# Mutating a nanobody against a Kre9/Knh1-like domain

The target is the yeast cell wall synthesis Kre9/Knh1-like N-terminal domain-containing protein from Postia placenta.

Target sequence: MLATATLVTPLVSASGMTVNLTTPTVWMRGTNVNETWSSGVGPYNSGLFSLLLVNTNDTEVTQYTLATNVPAYYDIIHFTVPTDVPVSSNYTLQAVNLTNYEDIYDQSGTFSID

Starting nanobody, numbered sequentially along the chain: QVQLQESGGGLVQAGDSLRLSCTTSGSISSIVNVGWFRQAPGEEREFGASITRGGYTYYADSVKGRFTISRDNAKNTVYLQMNSLKAEDTAVYYCAAEDVRRGLEPGNYHYWGQGTQVTVSS

Predicted complex (target, then binder):
Amino acid sequence: MLATATLVTPLVSASGMTVNLTTPTVWMRGTNVNETWSSGVGPYNSGLFSLLLVNTNDTEVTQYTLATNVPAYYDIIHFTVPTDVPVSSNYTLQAVNLTNYEDIYDQSGTFSID
Amino acid sequence: QVQLQESGGGLVQAGDSLRLSCTTSGSISSIVNVGWFRQAPGEEREFGASITRGGYTYYADSVKGRFTISRDNAKNTVYLQMNSLKAEDTAVYYCAAEDVRRGLEPGNYHYWGQGTQVTVSS
């Protein structure tokens, strides 16, 4: 019951991954970009996450997987911005659990892809 | 491509200190971790210490407390300060780097220097 605060909080505290994503300014489709974060971990206590690109409008959320199995301690990744995503100013990045994309470790601010 | 160049090795007496340098050059923006390894004659290569892009340091038990890894980003150089050296620290010391562009495989060092000899006389 209200030992609940313990169950909710310790589960996140005990196994939660810290990823503090940098919010991109503007990406251009088809260009090479990087994404950075701060994790505060090293190789021996690092977890893995998937990096999602999320586009949200009033009625739906569309997500695209940019990378999976990303070591948190890297604090950087390079990739090519997908060409098959629409132009929009409503994108965010999410770092998520590998086996449960609803378990979001962090979300960036909103940015544009042209 | 990334190039690593070690320097600072030499002959010292037990109890002395020595600082090794590893200078990185080339396409270094993708380097996520730099480590120092060592190999004594007839032995397998052994991890010593590493420093991540985020500044996190990690040490093998055999050197913890005696060795300090650090980084000067302005010089693209990673240092290994070795204090209280012992005869068993005698080895060729290699720096190595993990490169995120080469894959997402933690602990897989993609680039290696040529090594620098450290000899500790007792």
């Amino acid at each position: 019951m209200l030992a609940t605060a313990t169950l909710v909080t310790p589960l996140v505290s005990a196994s939660g991954m810290t990823v503090n994503l940098t919010t991109p300014t503007v990406w251009m489709r088809g260009t090479n970009v990087n994404e950075t974060w701060s994790s505060g971990v090293g190789p021996y206590n690092s977890g893995l996450f998937s990096l999602l690109l999320v586009n949200t409008n009033d009625t739906e959320v569309t997500q695209y997987t940019l990378a999976t199995n990303v070591p948190a301690y890297y604090d950087i990744i390079h990739f090519t911005v997908p060409t098959d995503v629409p132009v929009s100013s409503n994108y965010t990045l999410q770092a998520v659990n590998l086996t449960n994309y609803e378990d979001i470790y962090d979300q960036s601010g909103t940015f544009s892809i042209d | 491509q990334v190039q690593l160049q070690e320097s600072g090795g030499g002959l010292v007496q037990a109890g002395d200190s020595l600082r090794l340098s590893c200078t990185t050059s080339g396409s270094i923006s993708s380097i996520v971790n730099v480590g120092w390894f060592r190999q004594a004659p007839g032995e397998e290569r052994e991890f010593g210490a590493s420093i991540t892009r985020g500044g996190y340091t990690y040490y093998a038990d055999s050197v913890k407390g005696r060795f300090t890894i650090s980084r000067d980003n302005a010089k693209n150089t990673v240092y290994l300060q070795m204090n209280s050296l012992k005869a068993e620290d005698t080895a060729v010391y290699y720096c190595a780097a993990e490169d995120v562009r080469r894959g997402l495989e933690p602990g897989n060092y993609h680039y290696w220097g040529q090594g620098t000899q450290v000899t500790v006389s007792s």

Every structure and outcome here is a computational prediction, and none has been measured in a lab.

Step 1. What do T52I and Y56N do to the starting design, our first reference? In the binder's CDR2, T52 rests against target P43 and Y73, and Y56 against target V41 and G42. Prediction: The pair is expected to hurt badly, and no reliable binding pose emerges. Losing a flat ring against the target's glycine-rich loop could be costly, as could a bulkier residue at 52.

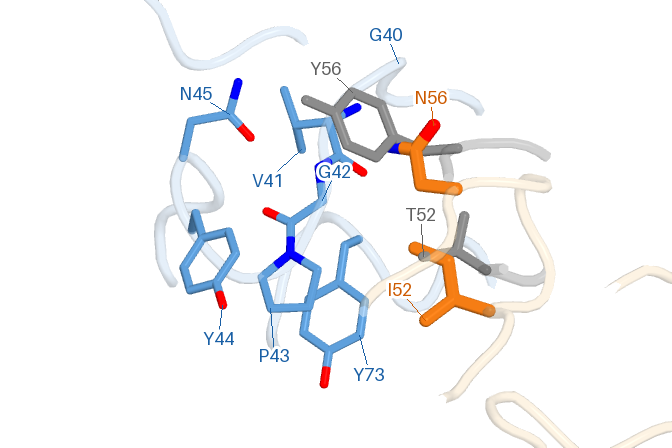
T52I and Y56N near target V41, G42, P43 and Y73, with old side chains gray, new ones orange and target residues blue. Throughout, dashed lines are the polar contacts of just the one model drawn; the text follows the consensus of the predictions, so the two can differ.

Step 2. How about V32A with G54S? V32, in CDR1, contacts target Y74, while G54 grazes target D75. Prediction: Deleterious. A32 still meets Y74, and target D75 and Y74 gain hydrogen bonds from S54 and binder E98. However, the binder's CDR3 loses contact with target V70 and part of its hold on Y73, which may outweigh the added bonds.

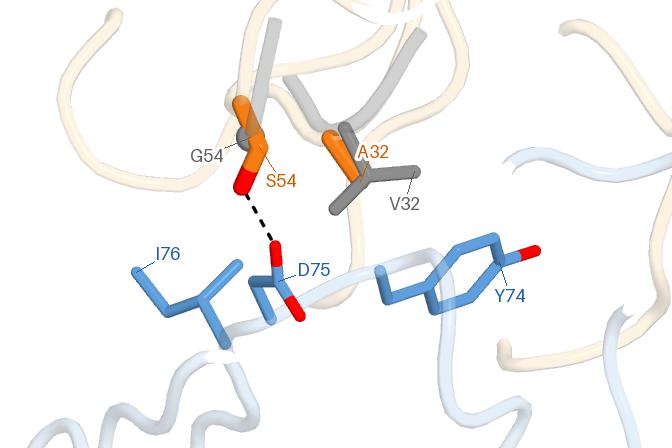
V32A and G54S beside target Y74, D75 and I76.

Step 3. What happens with V100I and P106Y in CDR3? V100 lies against target Y74 and I77, and P106 against target P71 and Y73. Prediction: These are strongly deleterious, leaving the complex uncertain. Both add bulk, and tyrosine also removes proline's backbone constraint, so the loop may no longer fit.

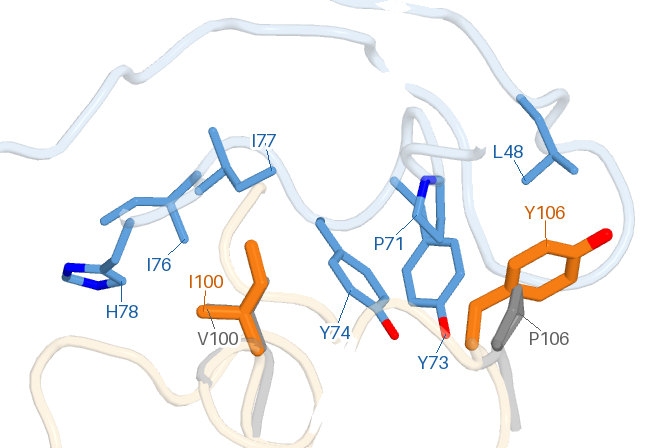
P106Y and V100I overlaid on the reference pose, near target P71, Y73, Y74 and I77.

Step 4. Do S29I, T52E and R53A help or hurt? S29 brushes target I76 and H78, and T52 meets target P43 and Y73. R53 hydrogen-bonds to the backbone of target D75 and leans on I76. Prediction: They are expected to hurt severely, with no dependable pose. Alanine cannot supply arginine's hydrogen bond, and glutamate puts a charge beside two rings, so either could be responsible.

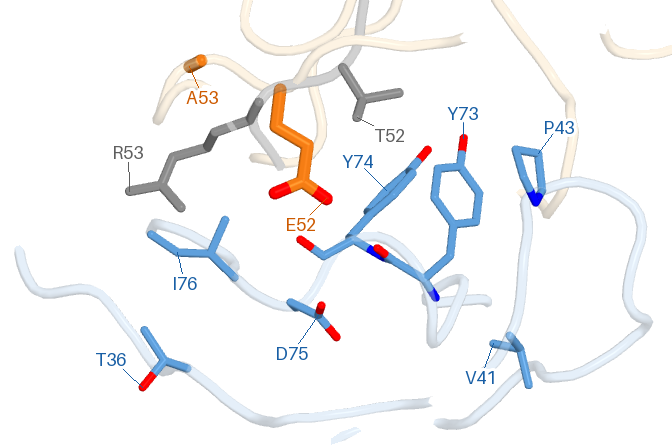
T52E and R53A with target P43, Y73, D75 and I76.

Step 5. What about S29R and R53K? S29 only skims target I76 and H78, whereas R53 holds the target's D75 backbone and I76. Prediction: The effect is strongly deleterious, and the binder cannot be placed with confidence. Lysine keeps the charge but lacks arginine's flat, multi-donor tip, which may matter here. S29R could also contribute.

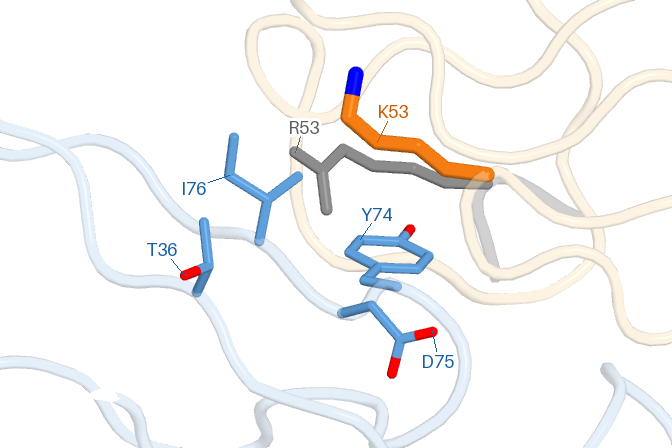
R53K near target T36, Y74, D75 and I76.

Step 6. How does the binder take R53S and Y56F? R53 engages target D75 and I76, and Y56 covers target V41 and G42. Prediction: The combination is expected to hurt a great deal, and no convincing complex forms. Phenylalanine preserves the ring, so suspicion falls more on the short serine, though the missing hydroxyl may count too.

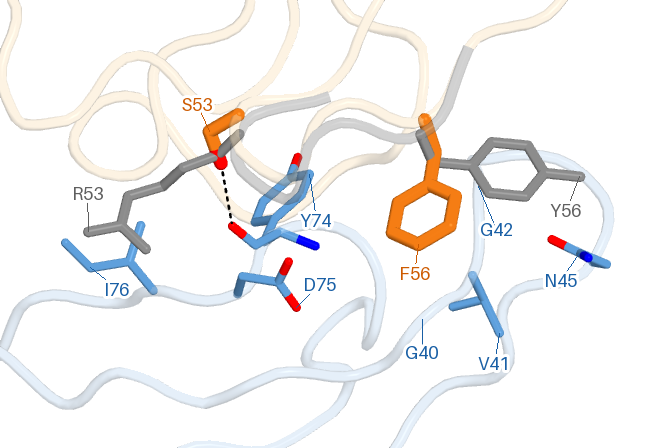
Y56F and R53S with target V41, G42, D75 and I76.

Step 7. What if R53K comes with V100T? R53 binds the backbone of target D75, and V100 sits on target Y74 and I77. Prediction: Strongly deleterious, without a trustworthy pose. Threonine matches valine's shape but brings a hydroxyl into a greasy contact. Lysine at 53 is shared with step 5, making it a suspect as well.

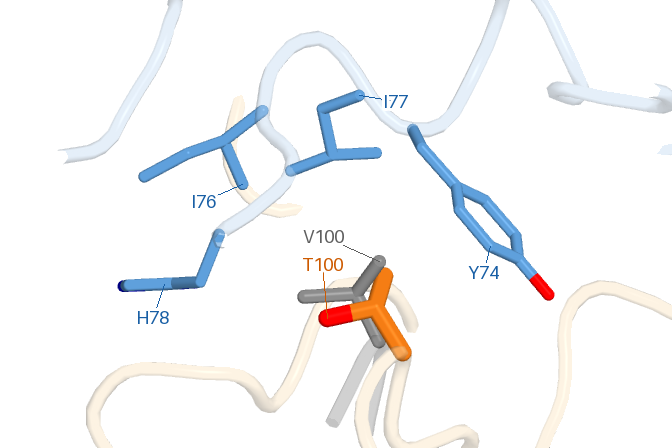
V100T near target Y74, I76, I77 and H78.

Step 8. What do S30D and V32T change in CDR1? S30 has only a glancing contact with target H78, and V32 touches target Y74. Prediction: The pair is predicted to be beneficial and becomes the reference. D30 now rests on H78 and hydrogen-bonds to it, while T32 keeps the Y74 contact. Binder V100 loses target I77, and binder R101 draws back from H78. A carboxylate suits histidine, making D30 the likelier source of the gain, though it is not tested alone.

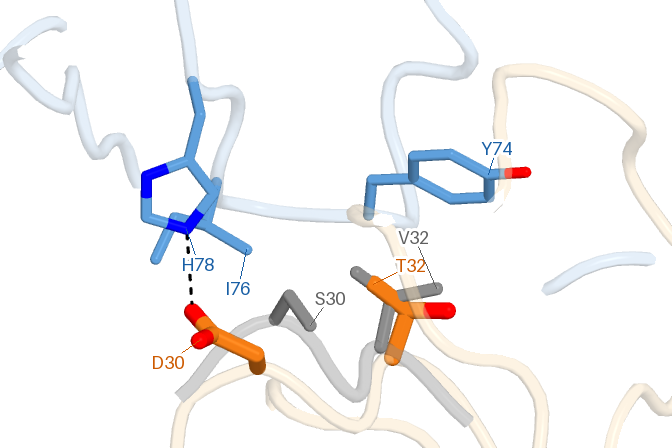
V32T and S30D beside target Y74, I76 and H78.

Step 9. Where do D30S and R53S lead? D30 hydrogen-bonds to target H78, and R53 to the target's D75 backbone. Prediction: They are expected to hurt heavily, and the docking becomes unreliable. The starting design docks with serine at 30, which points toward the loss of arginine.

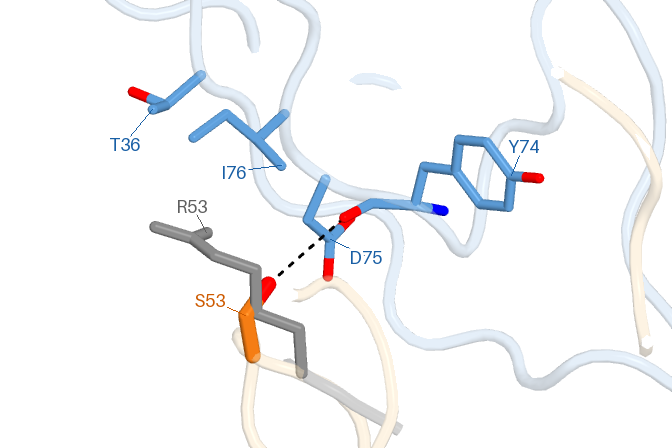
R53S near target T36, Y74, D75 and I76.

Step 10. How do S29L, T52R and Y56E fare? S29 lies at the edge of target I76, T52 contacts target P43, and Y56 spans target G40 to G42. Prediction: This set is strongly deleterious and yields no credible pose. Two new charges face an uncharged loop that probably prefers close, neutral contacts.

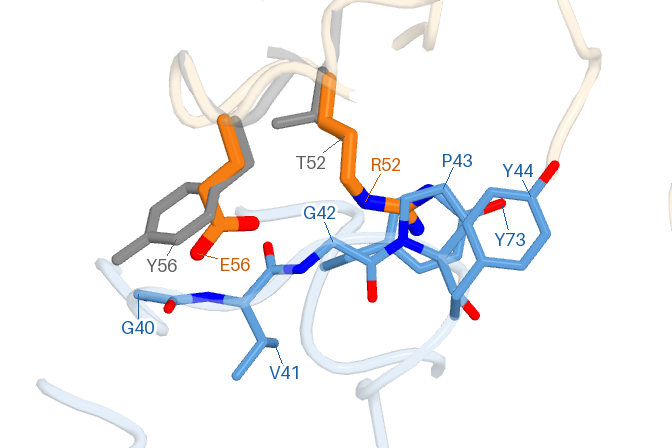
T52R and Y56E overlaid on the reference pose, along target G40 to Y44.

Step 11. What comes of N33S, G54F and L104Y? N33 lightly touches target P43 and Y73, and G54 skims target D75. L104 nestles among target V70, P71, Y74 and I77. Prediction: A large deleterious effect, with the binding mode unresolved. Tyrosine may be too big for leucine's hydrophobic niche, and phenylalanine may strain the CDR2 turn.

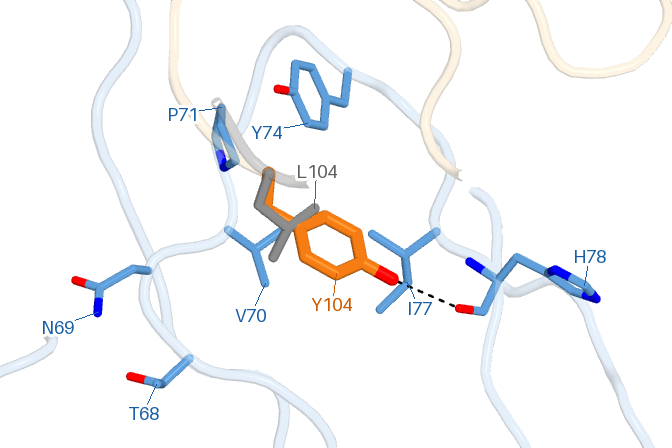
L104Y among target V70, P71, Y74 and I77.

Step 12. What is the effect of E98K, G103T and E105Y? E98 contacts and hydrogen-bonds to target Y73. G103 grazes target Y74, to which the backbone of E105 hydrogen-bonds. Prediction: The trio is expected to hurt greatly, leaving no well-defined complex. Lysine cannot accept a hydrogen bond as glutamate does, and the other mutations may reshape CDR3.

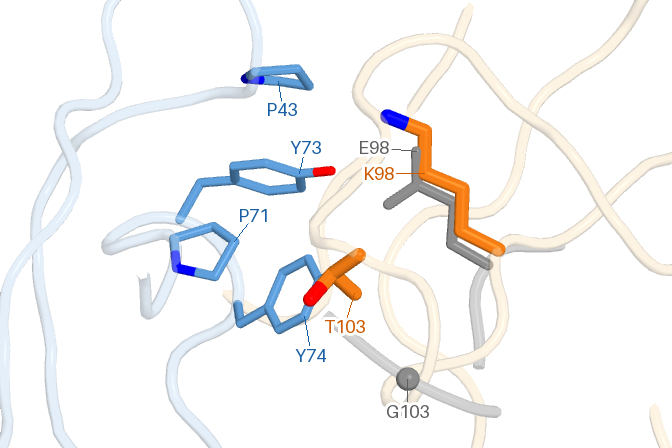
G103T and E98K overlaid on the reference pose, near target P71, Y73 and Y74.

Step 13. How about D30N and Y56S? D30 pairs with target H78, and Y56 lies along target G40 to G42. Prediction: These are strongly deleterious. N30 hydrogen-bonds to target N34 instead, S56 bonds to the backbone of target V41, and binder R53 loses its bond to target D75. The binder picks up contacts with target Y44, I77 and H78, but these apparently cannot make up for the lost ring and hydrogen bonds.

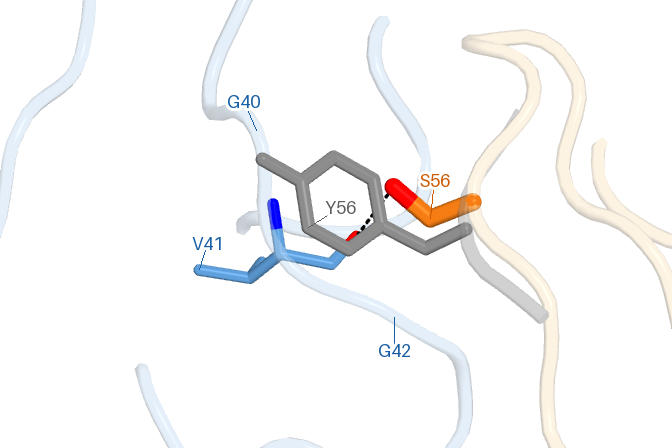
Y56S beside target G40, V41 and G42.

Step 14. What happens with N33S and P106H? N33 sits at the fringe of target P43 and Y73, and P106 presses against target P71 and Y73. Prediction: Expect these to hurt sharply, with no secure placement of the binder. Histidine, like tyrosine earlier, may fit poorly in proline's space, but N33S also appears in step 11 and cannot be cleared.

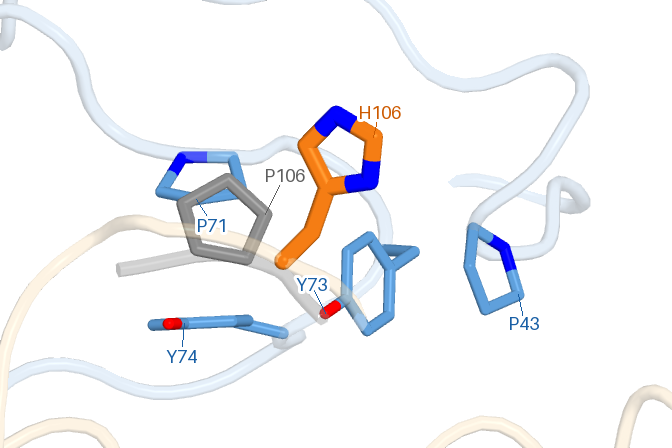
P106H overlaid on the reference pose, near target P43, P71, Y73 and Y74.

Step 15. What do T32V, R101L and G103M do together? T32 contacts target Y74, while R101 just reaches target H78 and G103 just reaches Y74. Prediction: They are expected to help, and this becomes the reference. V32 stays on Y74, and L101 settles against H78. M103 covers target P71, Y74 and I77, largely displacing binder L104, and binder E98 gains a hydrogen bond and contact with Y74. Added nonpolar contact may explain the gain, but no single mutation can be credited.

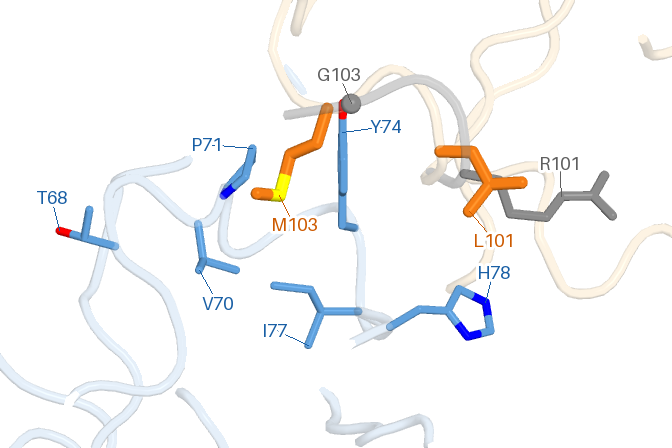
G103M and R101L with target P71, Y74, I77 and H78.

Step 16. How does CDR2 respond to T52I, R53I and Y56I? T52 meets target P43, and R53 holds target D75 and I76. Y56 lies on target V41 and G42 and now hydrogen-bonds to N45. Prediction: Strongly deleterious, and the pose is left in doubt. Isoleucine side chains can make neither hydrogen bond, so hydrophobicity alone seems insufficient here.

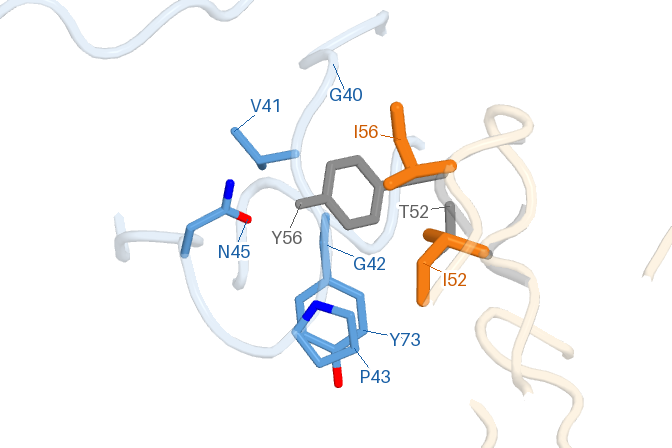
Y56I and T52I overlaid on the reference pose, near target V41, G42, P43 and N45.

Step 17. What about S29N and M103G? S29 brushes target I76, and M103 contacts target P71, Y74 and I77. Prediction: The pair is predicted to be beneficial and is carried forward as the reference. N29 still only brushes I76. With G103 hardly touching Y74, binder L104 regains target V70, P71 and Y74, while binder E98 lets go of Y74. Leucine may fill this patch better than methionine, although N29 could help in ways the contacts do not show.

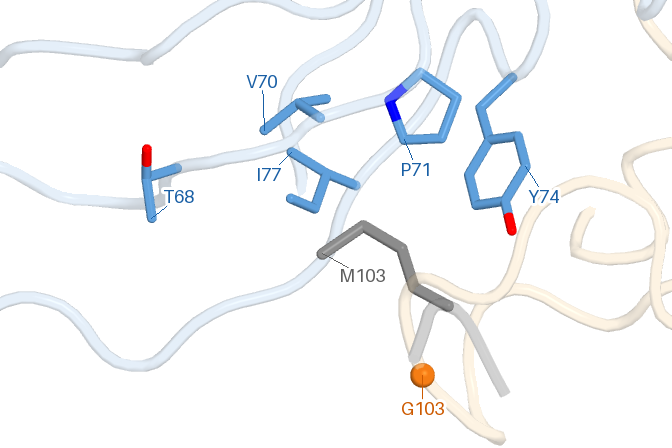
M103G near target V70, P71, Y74 and I77.

Step 18. Do N29M and P106L help or hurt? N29 skims target I76, and P106 rests on target P71 and Y73. Prediction: They are expected to hurt. Both new residues keep the old contacts, and binder E98 adds a hydrogen bond to target Y74, so the contacts do not explain the decline. Losing proline's rigidity is one possibility.

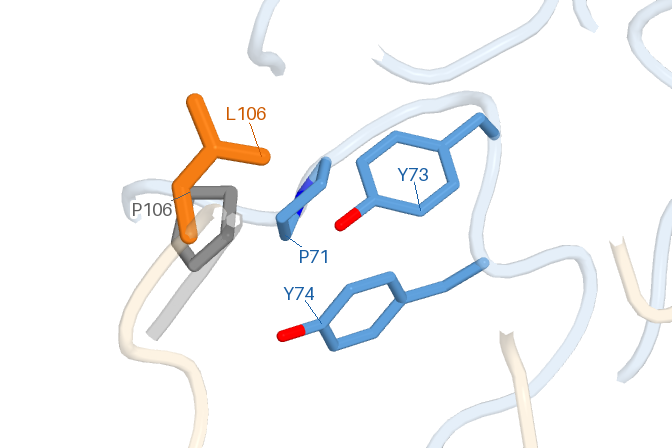
P106L beside target P71, Y73 and Y74.

The best design comes from step 17 and differs from the start by S29N, S30D and R101L. Its interface is modelled with confidence, and it is predicted to be far better than the starting nanobody.

Final sequence: QVQLQESGGGLVQAGDSLRLSCTTSGSINDIVNVGWFRQAPGEEREFGASITRGGYTYYADSVKGRFTISRDNAKNTVYLQMNSLKAEDTAVYYCAAEDVLRGLEPGNYHYWGQGTQVTVSS

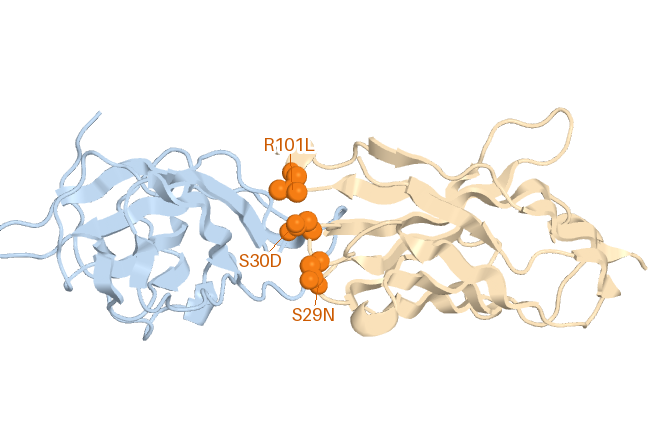
The final complex, with the target pale blue, the binder pale orange and side chains that differ from the start as orange spheres.

What does this target want? The predictions favor a binder that wraps around target Y73 and Y74. Binder V32, V100, L104 and P106 supply compact nonpolar surfaces, while E98 and the backbones of E105 and G107 supply hydrogen bonds. Glycine at 103 appears to leave room for L104. At target H78, the favored partners are an aspartate at binder position 30 and a leucine at 101.

In CDR2, the predictions favor arginine at 53 for the target's D75 backbone, a small neutral threonine at 52 against target P43, and tyrosines at 56 and 58 along target V41 to N45.

They disfavor replacing binder T52, R53, Y56 or P106, even with lysine at 53, as well as enlarging L104 or reversing the charge of E98. Each of these was tried only alongside other mutations, so the individual warnings remain inferences.